Student: The binder lays two helices across a surface of strands and loops on a bacterial DUF6881 domain-containing protein.

The target sequence is: MFYMRTLWFHDNNDDPSIIYSELDQNRYEVRKIEFFKSGNHLYASQEKERESCLLGELPIPKIEEINKDKQFWAVEISKGEFDNAWEKVIHGKSWPK

The starting design, a 94-residue minibinder, is: MSKKEKLLNAVAQLIVEIAVEEAEELVEEIGEEVGPEEFASMAFDIMMDLVGENKEEIKKLAKELGIDPDEFAMDLYVELYAEAERIREELEAQ

How do we know what an edit does?

Tutor: Every structure and every verdict on binding here comes from computation, with no measurement behind it. Each variant is made from the best design so far, the baseline, and compared with it.

Student: What does Y81M do in the binder's helix 3?

Tutor: Predicted binding is stronger, and M81 is carried forward. The tyrosine rests against target K37 and hydrogen-bonds to the backbone of target G39, whereas methionine only grazes K37. The benefit may lie nearby, since binder Y77 now reaches target L7, F9 and the W8 backbone, though it leaves I18.

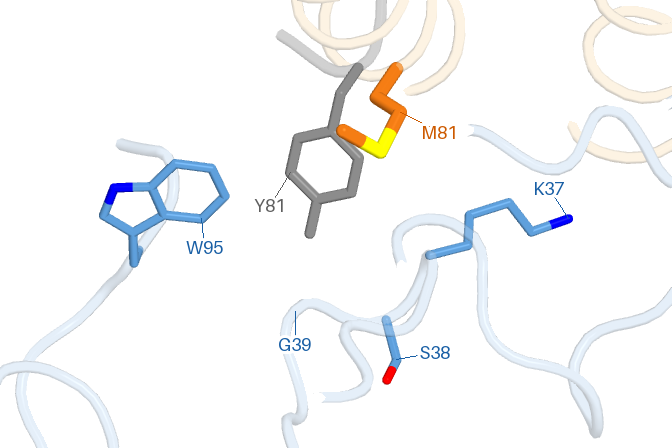
Y81M near target K37, G39 and W95, with the old side chain gray, the new one orange and target residues blue. Only one of the repeated predictions is pictured each time, with dashes for its possible hydrogen bonds; a bond that most other predictions lack is treated as absent in the text.

Student: What about D45H in helix 2 together with Y77R?

Tutor: That variant ranks far worse and has no reliable pose. In the baseline, binder D45 touches target D11, while Y77 lies against target L7 and F9. Putting a charge on that nonpolar patch is probably costly, but the two edits are not separated.

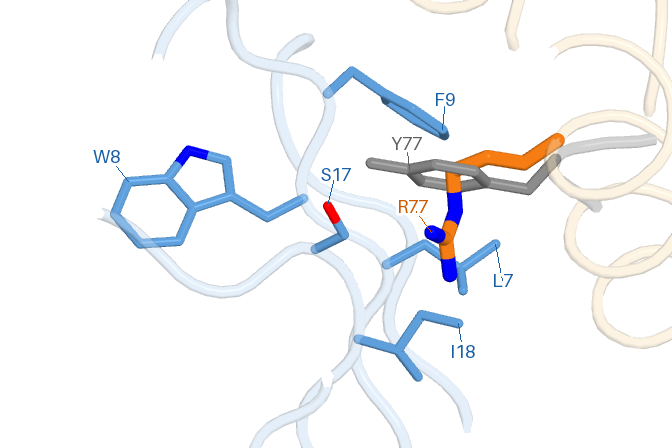
Y77R overlaid on the baseline pose, with target L7, F9 and S17.

Student: And Y77L alone?

Tutor: It is predicted to bind far more tightly and becomes the baseline. Leucine gives up the hydrogen bonds to target W8 and S17, but still touches L7, F9 and S17 and adds I18. Binder M74 also reaches target L7. In this setting, better nonpolar packing seems to outweigh the lost bonds.

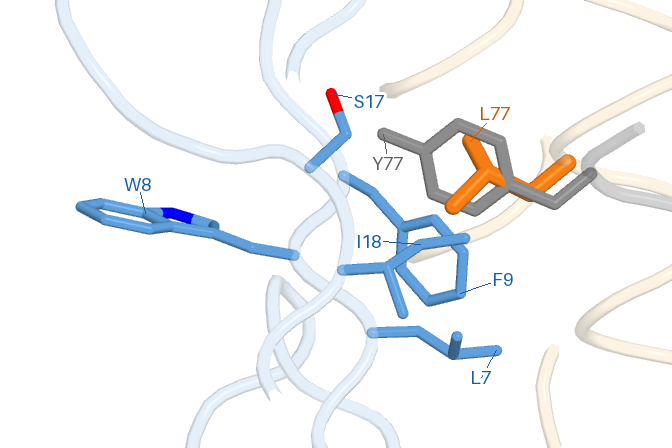
Y77L among target L7, W8, F9, S17 and I18.

Student: How does G52K in helix 2 fare with D70N and M74N in helix 3?

Tutor: Predicted binding is much weaker, and the binder's placement is uncertain. In the baseline, G52 skims target F9 and K70, D70 hydrogen-bonds to target R5 and W73, and M74 covers target R5, L7 and I18. Crowding at 52 or polarity at 74 could be responsible.

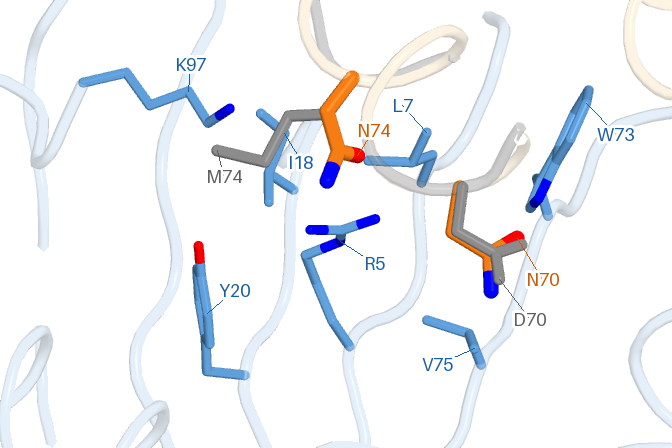
M74N and D70N overlaid on the baseline pose, with target R5, L7, I18 and W73.

Student: What happens with F44I, M48A and M81L?

Tutor: Together they are expected to reduce affinity greatly. The old side chains span both helices: F44 meets target D11 and K37, M48 meets F9 and H10, and M81 meets S17 and K37. Smaller or branched replacements may fit poorly, but no trustworthy pose shows which matters.

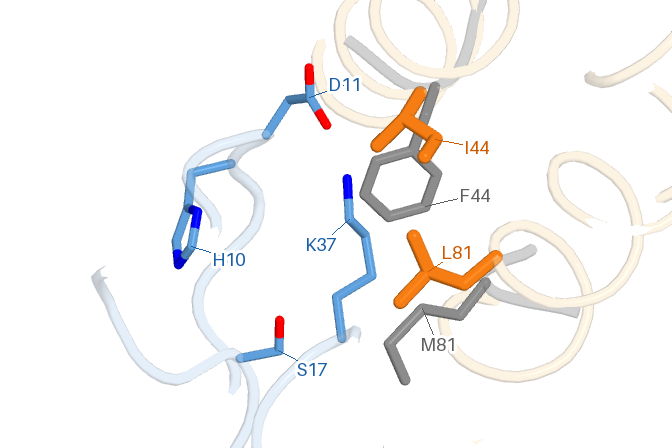
M81L and F44I overlaid on the baseline pose, with target D11, S17 and K37.

Student: And K55V, in helix 2?

Tutor: It ranks far worse, with no dependable placement. The lysine lies along target W73 and hydrogen-bonds to the backbone of target N67, D69 and F72. Valine is short and its side chain cannot donate hydrogen bonds, so it likely removes an anchor.

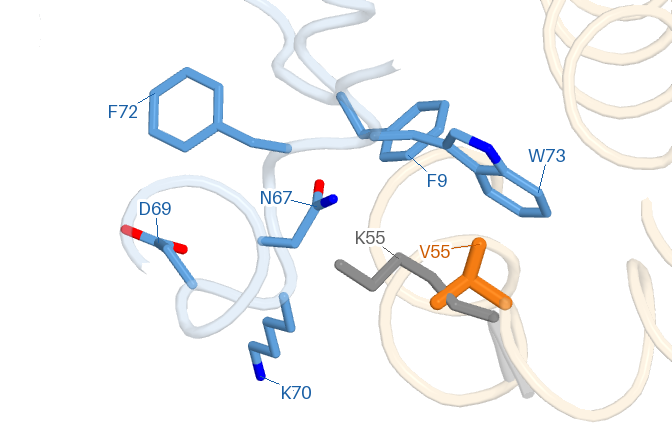
K55V overlaid on the baseline pose, with target N67, D69, F72 and W73.

Student: What does P69W do in helix 3?

Tutor: The variant is predicted to bind much more weakly. Proline only brushes target W73, and the new pose is unresolved, so contacts explain little. Tryptophan may be too bulky, or proline may help shape the start of the helix.

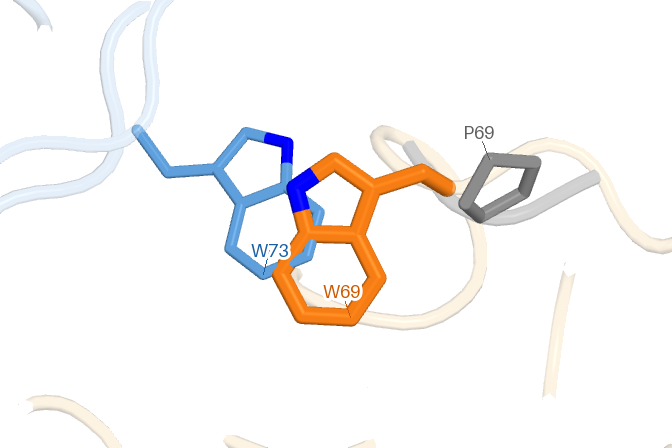
P69W overlaid on the baseline pose beside target W73.

Student: How about V51A in helix 2 with E71M in helix 3?

Tutor: Predicted binding is far weaker, without a clear pose. Alanine trims a side chain that touches target F9. Methionine cannot keep the salt bridge from binder E71 to target R5, although it removes a like charge near target E81. Either loss might matter.

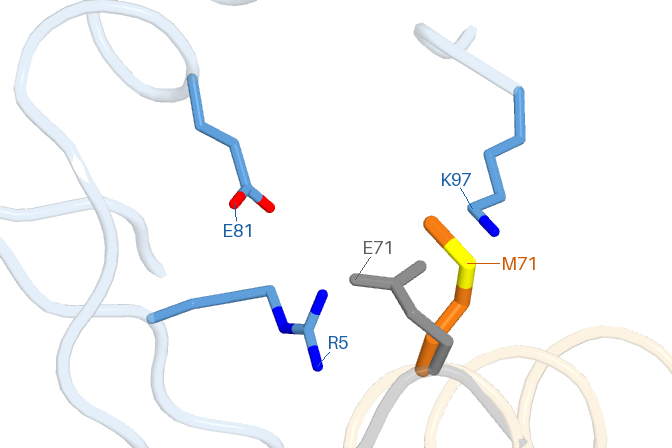
E71M overlaid on the baseline pose, with target R5, E81 and K97.

Student: What about D45L?

Tutor: It ranks about the same, so D45 stays. Both side chains sit against target D11, which suggests that this contact does not depend on charge.

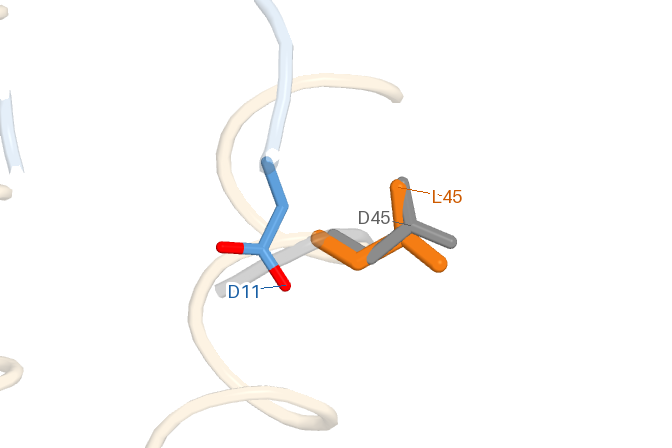
D45L beside target D11.

Student: And L77K?

Tutor: That edit is expected to reduce affinity sharply, and no credible pose emerges. Leucine nestles among target L7, F9, S17 and I18, where lysine would probably bury an unpaired charge. The earlier arginine variant fits that reading.

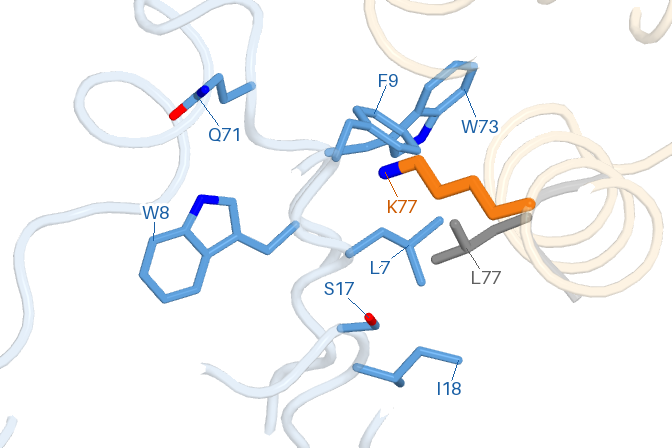
L77K overlaid on the baseline pose, with target L7, F9, S17 and I18.

Student: What does E53W do in helix 2?

Tutor: It ranks much worse. Tryptophan still touches target K70, but the glutamate's salt bridge is gone. That lysine may prefer a polar partner to a large ring.

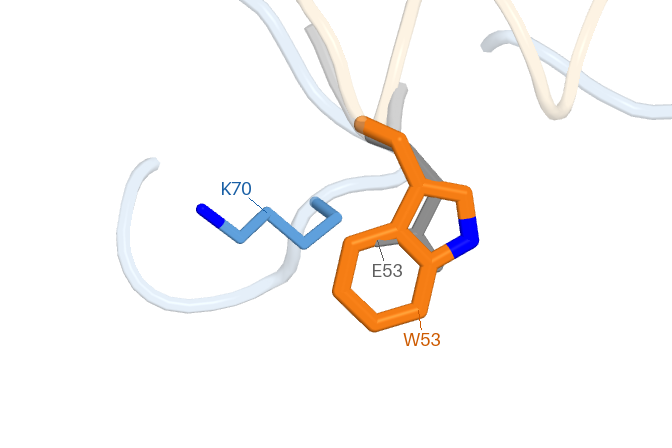
E53W beside target K70.

Student: How do D70M and D75W fare in helix 3?

Tutor: The pair is predicted to bind far more weakly, with its position in doubt. Methionine cannot reproduce the hydrogen bond from binder D70 to target W73, nor tryptophan the salt bridge from binder D75 to target K97. Their effects cannot be told apart.

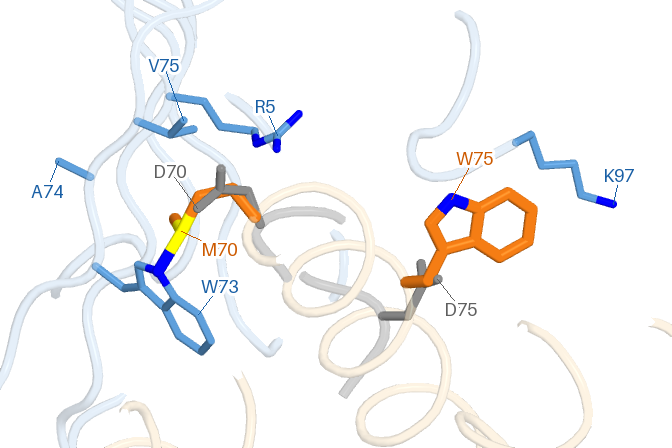
D70M and D75W with target R5, W73, V75 and K97.

Student: What does M74N do by itself?

Tutor: Predicted binding is much weaker, again without a reliable pose. Methionine reaches target R5, L7 and I18, and a short polar amide presumably covers that greasy surface poorly. This edit alone could account for the result of the earlier variant containing it.

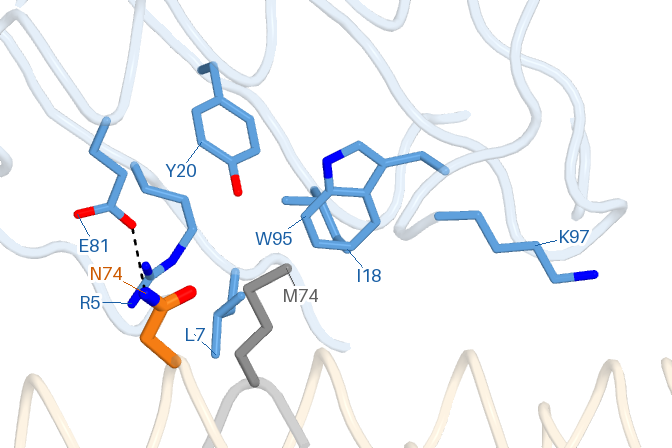
M74N with target R5, L7, I18 and Y20.

Student: And A73W, next door?

Tutor: It ranks far worse, and the binder cannot be placed with confidence. Alanine sits directly against target W73, so there is probably no room for a large ring.

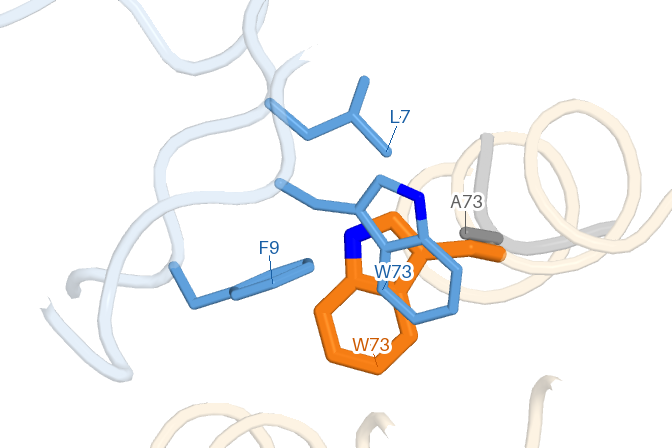
A73W overlaid on the baseline pose, with target L7, F9 and W73.

Student: What about D75E?

Tutor: Predicted binding is essentially unchanged, and D75 stays. The longer glutamate loses the salt bridge to target K97 and finds no lasting contact, so that bridge appears to contribute little.

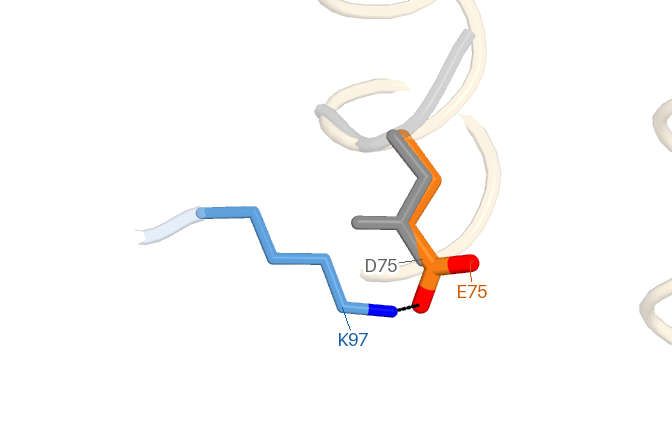
D75E near target K97.

Student: What happens with E53N and M74F?

Tutor: They are expected to enhance affinity, and both enter the baseline. Asparagine replaces the salt bridge to target K70 with a hydrogen bond. Phenylalanine keeps the contacts with target R5, L7 and I18 and adds P96, which binder V78 now touches too. Broader nonpolar coverage may help, though neither edit is isolated.

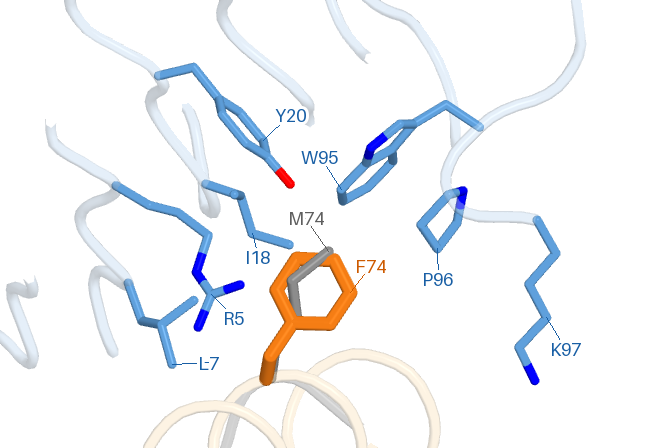
M74F with target R5, L7, I18 and P96.

Student: And D70N on its own?

Tutor: It ranks level with the baseline, which keeps D70. Asparagine preserves the backbone hydrogen bond with target R5, the hydrogen bond to W73 and the contact with V75. Shape and hydrogen bonding seem to matter more here than charge.

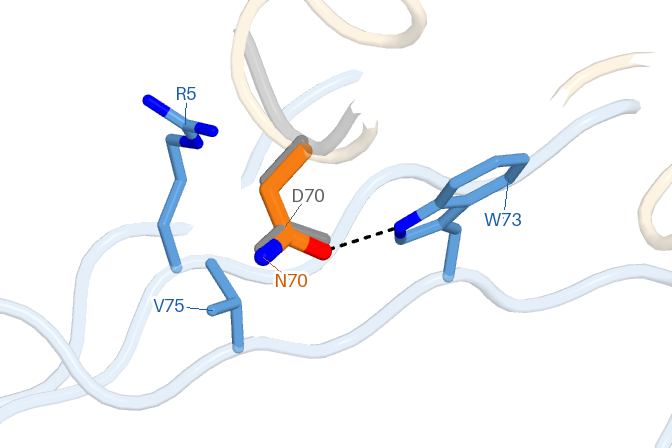
D70N with target R5, W73 and V75.

Student: How do M48S and D49L in helix 2 fare with L77Y?

Tutor: The variant is predicted to bind more tightly, and all three are kept. Serine trades methionine's packing against target F9 and H10 for a hydrogen bond to the H10 backbone. Leucine at 49 gives up a salt bridge to target K70 and rests on H10 and D11. Tyrosine keeps the contacts of L77 and regains the bond to the target's W8 backbone. Binder S41 and D45 also engage target K37, while binder F74 loses target L7. Since leucine ranks far above tyrosine at 77 earlier, the helix 2 edits may either offset a cost or change what fits there.

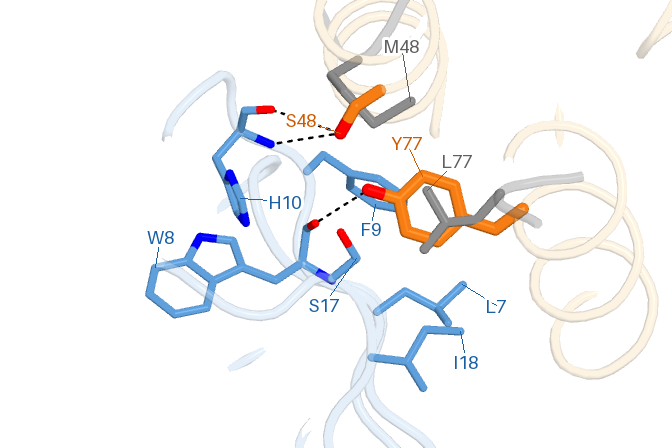
L77Y and M48S with target L7, W8, F9, H10 and I18.

Student: What about D45I, K55R and E71D?

Tutor: Predicted binding is weaker, so the baseline stands. Arginine keeps lysine's backbone hydrogen bonds, but isoleucine loses the salt bridge to target K37, and the shorter aspartate scarcely reaches target R5. Binder S48 also loses its bond to target H10, and L49 leaves that loop. Any of these changes could contribute.

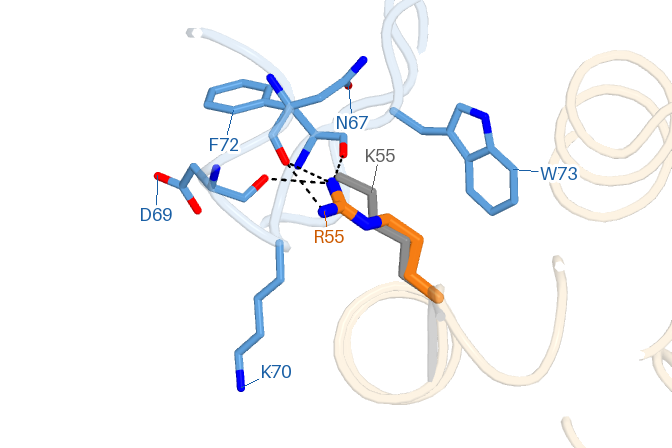
K55R with target N67, D69, K70, F72 and W73.

Student: Which design ranks best overall?

Tutor: The one carrying M48S, D49L, E53N, M74F and Y81M, with tyrosine back at 77. It ranks far better than the start, and its interface is predicted with confidence.

Its sequence is: MSKKEKLLNAVAQLIVEIAVEEAEELVEEIGEEVGPEEFASMAFDIMSLLVGNNKEEIKKLAKELGIDPDEFAFDLYVELMAEAERIREELEAQ

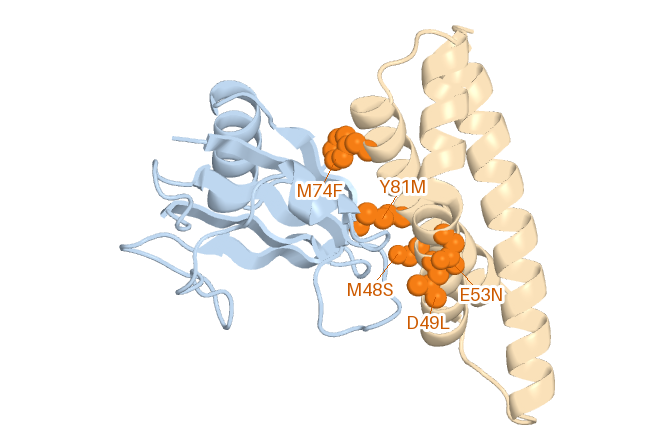
The final complex, with the target pale blue, the binder pale orange and side chains that differ from the start as orange spheres.

Student: So what does this target want from a binder?

Tutor: The predictions favor nonpolar bulk from helix 3 over the target's L7, F9 and I18 patch: methionine or phenylalanine at binder position 74, and leucine or tyrosine at 77, depending on the surrounding edits. Around target W73, they favor lysine at 55 to reach the backbone, small alanine at 73, proline at 69 and a hydrogen-bond acceptor at 70. Less certainly, they favor a polar partner for target K70 at 53, glutamate at 71 for target R5, and serine and leucine at 48 and 49 against the target's H10 loop. Methionine ranks above tyrosine at 81, perhaps indirectly. They disfavor positive charge at 77, a short polar residue at 74, valine at 55, and tryptophan at 53, 69 or 73.